Client: What surface does this minibinder cover on the Gag-Pol polyprotein from Attini?

Target: MFFTDGSKVDHSTYVGAAIYSPQLQLELMIKLSSYTSVFSAEAYAIYTAITISIDMNLPSATIVTDSMNVLETLKGFRNSTNNYLIPFIKSSLEEAESKGTAIHFIWVPSHSGITGNEKADQLAKRAISKGIELNFKVPYSDLCVVTNSKITEDFYQHLATLADFKGSYYFENIFNRAAKP

Starting binder: MARIMAPYSKRDIRIFIDILIEMHKATDAALKQSYDKATDGGLKNMFRELRRRHRARYLRNLRELRGLLQ

Predicted structure:
């Protein structure tokens, strides 16, 4: 079971992201630049939990989050956020399925008294100062262009063509399954 | 391949791959912290193997893909 959270504190240089698994004794803390939204930090944590579940060859993994916005966006409900992390999460879910890892999401209310979710919140707050820095090394304006609606079915097909055999699960059938030919 | 090239530049594709590489480098570094902190030999072995799989599955593949864009 994975508990994920993102946290932002006013006037902080960083936004924190955390992944907690009591079964694996896993406590990952990552800090992202202050330009990063809480939504992006939460999406990053969810993405990371999925990739670890695949790396562990788990038959199933449950990801617990208090981010209704990220979950609604993944299900295709209208959320106003165009975010490059959403395609990454969708791609990793298709990889998990192809590798036999069943991923389950559970939403919990914030401050619900669920110990694992409270621990993930504490870790996300600590990540602001003590987390591994995720530095994209890309100007913010370029990140905005990439997260723009320019990312389309044709873009993912182009990447898949260039990647041929090694990038296929990131960019081919998983993203194309959601798009209409 | 005009129909594929028209919507995207090599620059746009490179930015996307670089984002993924930096995300997975951060995950690997965070797993290293877990490895260093672990005192149980079984747990250290688990983190070591997790890092090995993570680097092979994501970082090697992404770097190869980046290389195709020259």
């Amino acid at each position: 079971m994975f508990f994920t959270d993102g946290s932002k504190v006013d006037h902080s240089t960083y936004v924190g992201a955390a992944i907690y698994s009591p079964q694996l004794q896993l406590e990952l803390m990552i800090k992202l630049s202050s330009y990063t939204s809480v939504f992006s930090a939460e999406a990053y944590a969810i993405y990371t939990a999925i990739t670890i579940s695949i790396d562990m060859n788990l038959p199933s993994a449950t990801i617990v989050t208090d981010s209704m916005n990220v979950l609604e966006t993944l299900k295709g409900f209208r959320n106003s956020t165009n975010n490059y992390l959403i395609p990454f999460i969708k791609s990793s879910l298709e990889e998990a399925e192809s590798k036999g890892t069943a991923i389950h999401f559970i939403w919990v209310p914030s401050h619900s008294g669920i110990t694992g979710n409270e621990k993930a919140d504490q870790l996300a707050k600590r990540a602001i100062s003590k987390g591994i820095e995720l530095n994209f090394k890309v100007p913010y304006s370029d990140l905005c262009v990439v997260t723009n609606s320019k990312i389309t079915e044709d873009f993912y097909q182009h990447l898949a063509t260039l990647a041929d055999f090694k990038g296929s699960y990131y960019f081919e059938n998983i993203f194309n399954r959601a798009a209409k030919p | 391949m005009a129909r594929i090239m028209a919507p995207y530049s090599k620059r746009d594709i490179r930015i996307f791959i670089d984002i993924l590489i930096e995300m997975h480098k951060a995950t690997d570094a965070a797993l290293k912290q877990s490895y260093d902190k672990a005192t149980d030999g079984g747990l250290k072995n688990m983190f070591r193997e997790l890092r090995r799989r993570h680097r092979a599955r994501y970082l090697r593949n992404l770097r190869e893909l980046r290389g195709l864009l020259q």

Consultant: A largely hydrophobic stretch of helices, strands and loops, with scattered charges. All structures and binding outcomes here are computed predictions, not measurements.

Client: Binder A30 rests against target L28 and I30. Is the A30F variant predicted to bind tighter or looser?

Consultant: Far looser, and the binder cannot be placed reliably. The ring probably lacks room against that strand.

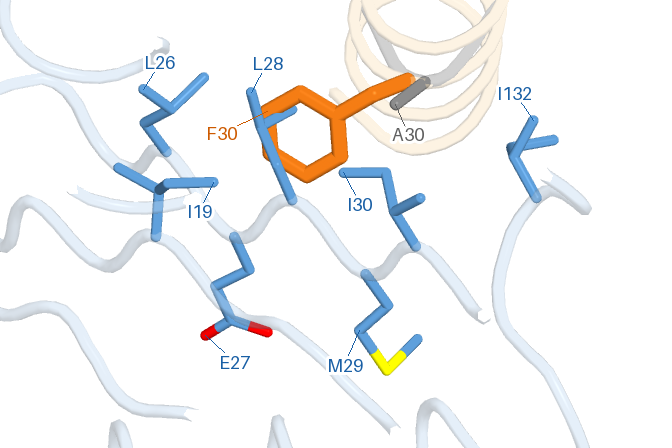
A30F overlaid on the earlier pose, with the old side chain gray, the new orange, and target residues including L28 and I30 blue. Here and below, any dashes link polar atoms that lie close in one sampled model; the discussion ignores those that don't recur across predictions.

Client: Binder I4 grazes target T161, S34 grazes target L26 through L28, and H54 hydrogen-bonds to target D55. After I4T, S34M and H54R, how well should it bind?

Consultant: Better, by prediction, making this the best design so far. In a shifted pose, T4 has no steady partner, M34 meets target L26 and E27, and R54 forms a salt bridge with target D55 and a hydrogen bond with T51. Charge pairing and added burial plausibly help, but no substitution is isolated.

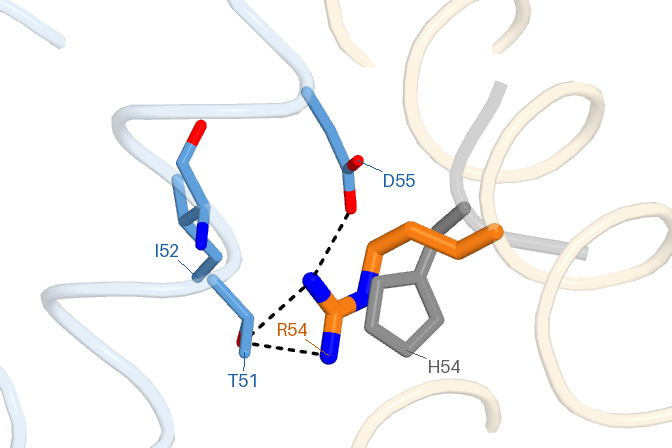
H54R beside target T51, I52 and D55.

Client: With those carried forward, binder A26 touches target L134. Is A26F favorable?

Consultant: No, it is predicted to be strongly unfavorable. The ring reaches target E133, L134 and N135, while binder I19 loses target F136. Bulk here may disturb how the helix sits.

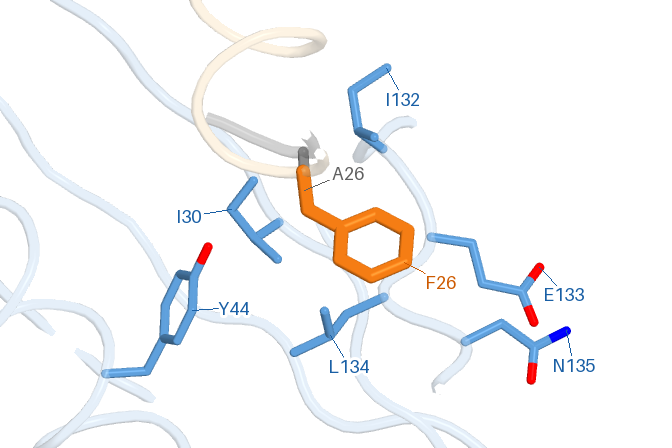
A26F beside target E133, L134 and N135.

Client: Binder R11 and E64 form salt bridges with target D142 and K166, and A30 touches target L28. Would R11K, A30L and E64G make binding worse or better?

Consultant: Much worse, in the prediction. Both bridges vanish, and the pose moves as L30 meets target L28, M29, I30 and I132. Crowding and lost charge pairs could each contribute.

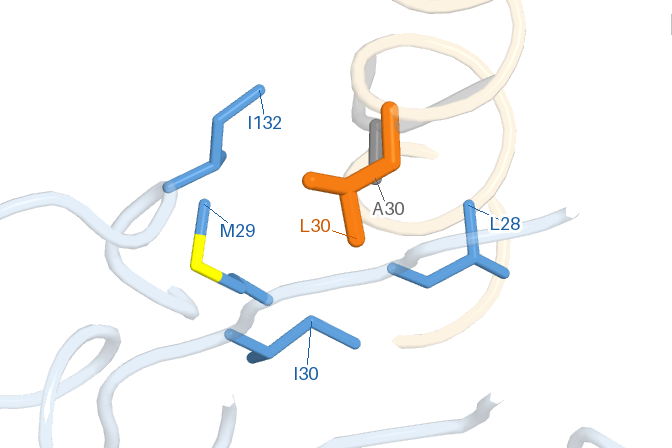
A30L beside target L28, M29, I30 and I132.

Client: Where does A30V alone, replacing that alanine against target L28, stand relative to the best design so far?

Consultant: It is predicted to fall far behind. Valine adds target I30 and I132, but binder L31 and F47 lose target L28 and L26. Even modest bulk seems to prop the binder off the strand.

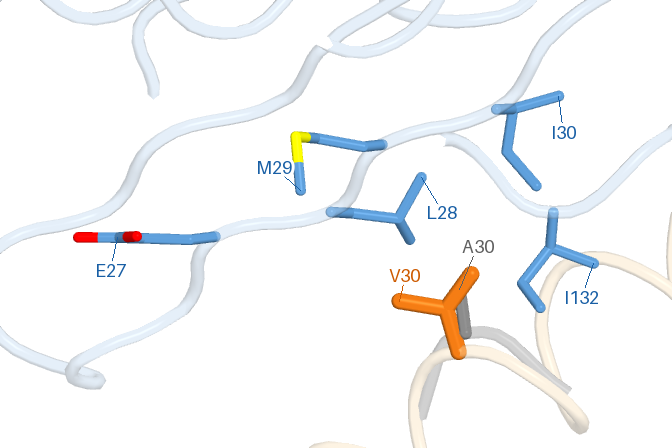
A30V beside target L28, I30 and I132.

Client: Binder Y8 contacts target I151, T152 and F155, K25 lies near target K137, and R54 holds target T51 and D55. Your verdict on Y8R, K25E and R54Y: tighter, looser or the same?

Consultant: Looser, as modelled. The pose changes, and all three new side chains merely brush the target. Losing the hydrogen bonds and salt bridge probably outweighs any relief of repulsion between the lysines.

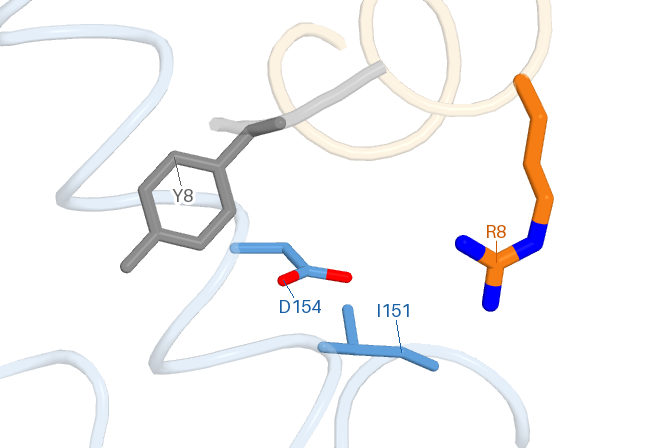
Y8R near target I151 and D154, with the old binder overlaid on the new pose.

Client: Binder K10 touches target F175, R53 hydrogen-bonds to target D55's backbone, and M23 nestles among target Y44, Y47, L85, F88, L134 and F136. Is the K10E, M23A and R53Q variant tighter or looser?

Consultant: Far looser is the prediction, with no dependable bound arrangement. Emptying that hydrophobic pocket is a likely cause, though the other substitutions may share the blame.

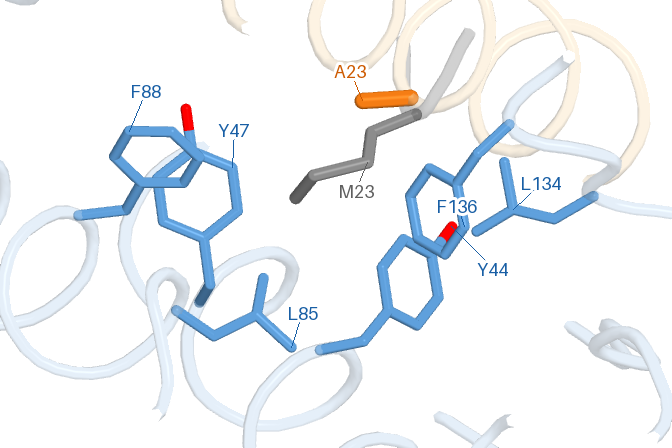
M23A overlaid on the earlier pose, among target Y44, Y47, L85, F88, L134 and F136.

Client: After A26G removes the binder's methyl group from against target L134, how well should it bind?

Consultant: It is expected to bind less well. The binder shifts, and glycine only skims target I30, I132 and L134. Alanine probably supplies both packing and helix stability.

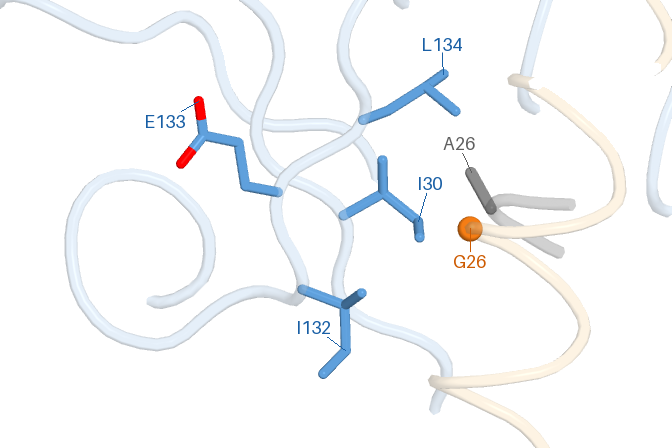
A26G beside target I30, I132 and L134.

Client: Is A26I favorable at that same contact with target L134?

Consultant: No, the predicted loss is large. Isoleucine contacts target I30, T48 and L134, and the pose moves. With glycine and phenylalanine also losing, the space appears to be alanine-sized.

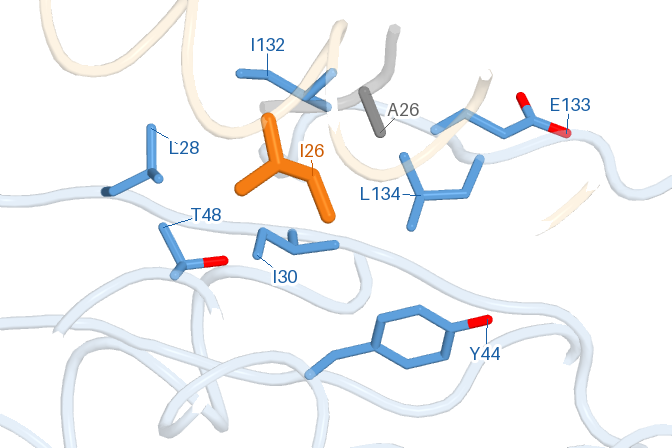
A26I beside target I30, T48 and L134.

Client: Binder D12 lightly touches target V146 and S149. Would D12E make binding worse or better?

Consultant: Neither, by prediction, so D12 stays. Glutamate gains a hydrogen bond to target S149, perhaps worth little more than the bonds to water it replaces.

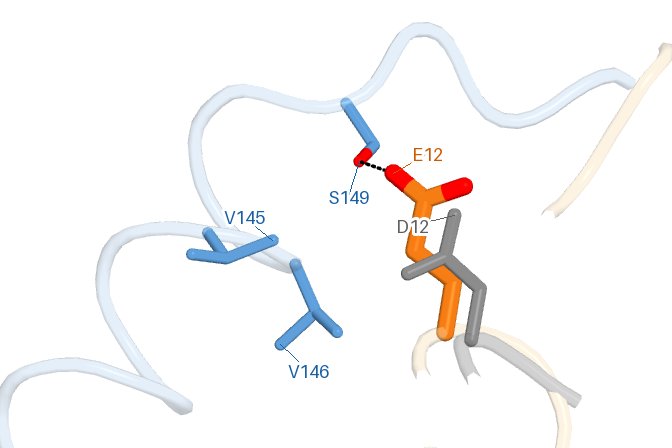
D12E beside target V145, V146 and S149.

Client: Binder A29 lies against target I132. Where does the A29L variant stand?

Consultant: Level in predicted binding, so it is not kept. Leucine retains the same partner, suggesting that its extra atoms find room but little to grip.

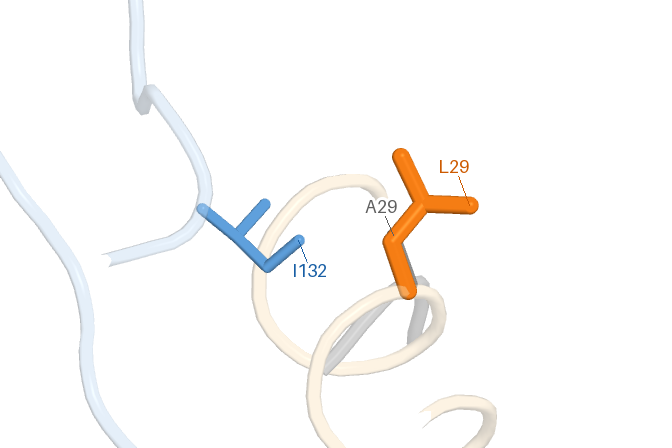
A29L beside target I132.

Client: Binder L20 and L31 touch target F88 and L28, while R57 pairs with target D55 and E95, near K99. What is the verdict on L20E, L31Q and R57A?

Consultant: Much looser, as computed, and no trustworthy pose emerges. Making hydrophobic contacts polar while removing salt bridges probably costs too much, but the effects cannot be separated.

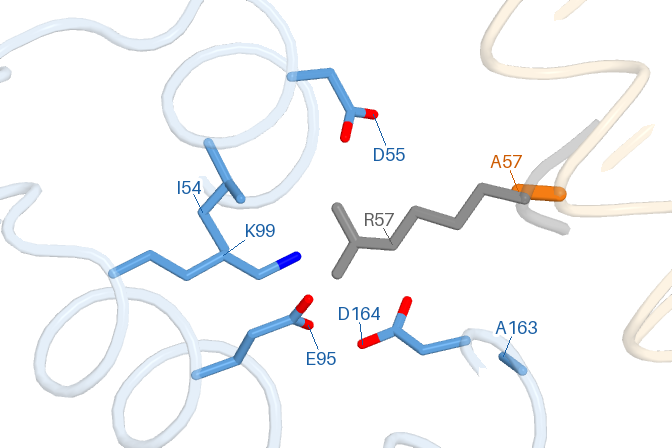
R57A overlaid on the earlier pose, near target D55, E95 and K99.

Client: Binder L50 sits against target D55 and M56. Is the L50T variant tighter or looser?

Consultant: Tighter, by prediction, and it becomes the best design so far. Threonine keeps only target M56, and the binder resettles. Its M1 reaches target F88 and S91, and its T4 also meets S91, while R11 loses target D142. A smaller, polar residue may suit the neighborhood of the acidic D55, though local contacts hardly explain such distant changes.

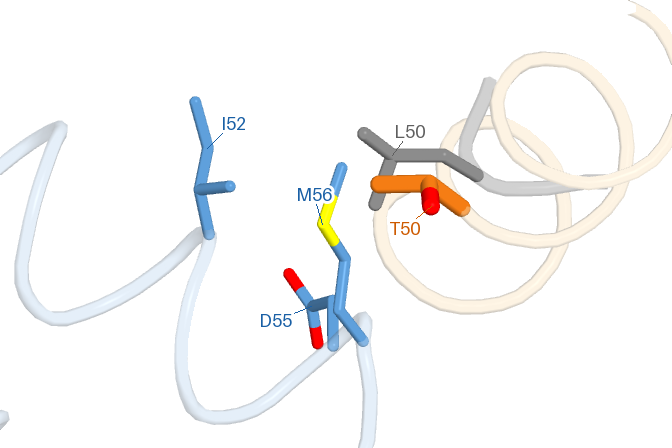
L50T beside target I52, D55 and M56.

Client: With T50 retained, binder D12 hydrogen-bonds to target Y84, I19 touches target Y84, F88 and F136, and R54 holds target T51 and D55. After D12E, I19K and R54K, how well should it bind?

Consultant: About as well, as modelled, so none is adopted. All three keep their partners, and binder D18 gains hydrogen bonds to the backbone of target K137 and V138. Lysine's hydrocarbon stem may stand in for isoleucine at 19, and its charge for arginine's at 54.

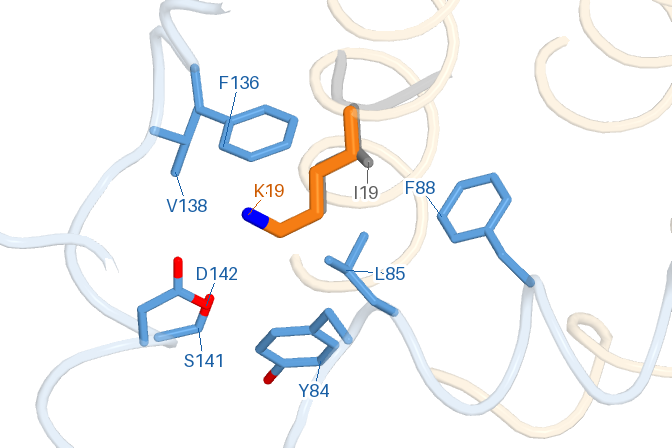
I19K beside target Y84, F88 and F136.

Client: Binder A29 touches target I132, A30 now just brushes target L28, I30 and I132, and R54 still holds target T51 and D55. Are A29K, A30V and R54L favorable together?

Consultant: No, they are predicted to be very unfavorable, leaving the binder's placement uncertain. A30V was damaging alone earlier, and leucine cannot make arginine's polar bonds, so both are suspects.

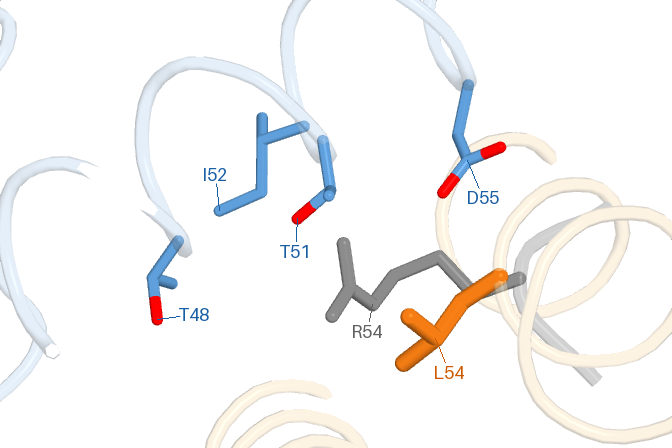
R54L overlaid on the earlier pose, near target T51 and D55.

Client: Would I19L, where the binder's isoleucine meets target Y84, F88 and F136, make binding worse or better?

Consultant: Neither, in the prediction, so I19 stays. Leucine keeps those aromatic partners and adds target V138. This patch seems to accept several shapes of hydrocarbon chain.

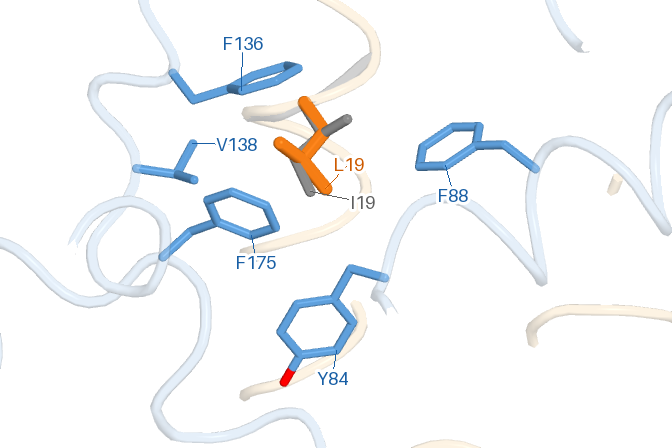
I19L near target Y84, F88, F136 and V138, with the old binder overlaid on the new pose.

Client: Which design is best overall?

Consultant: The one carrying I4T, S34M, L50T and H54R. It is predicted to bind far better than the start, with a confidently modelled interface.

Final binder: MARTMAPYSKRDIRIFIDILIEMHKATDAALKQMYDKATDGGLKNMFRETRRRRRARYLRNLRELRGLLQ

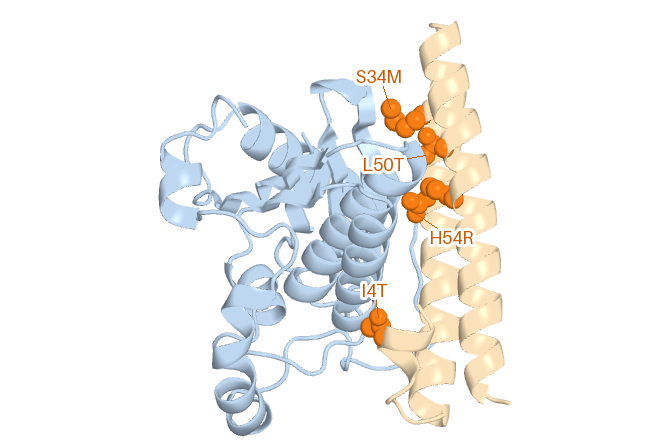
The final complex, with the target pale blue, the binder pale orange, and side chains that differ from the start as orange spheres.

Client: What does this target want from a binder?

Consultant: The predictions favor a hydrophobic face on the binder's second helix. M23 fills the pocket around target Y44, Y47 and F136, while F16, I19 and L20 cover target F88, and L31 and M34 lie along the strand at target L28. Several of these roles rest on contacts or combined substitutions alone.

On the binder's third helix, they favor threonine over leucine at 50, and positive side chains at 54 and 57 facing target D55. Binder positions 12, 19 and 29 tolerate some change without gain. They favor alanine at binder 26 and 30: avoid larger residues at either, even when these add contacts, and avoid glycine at 26.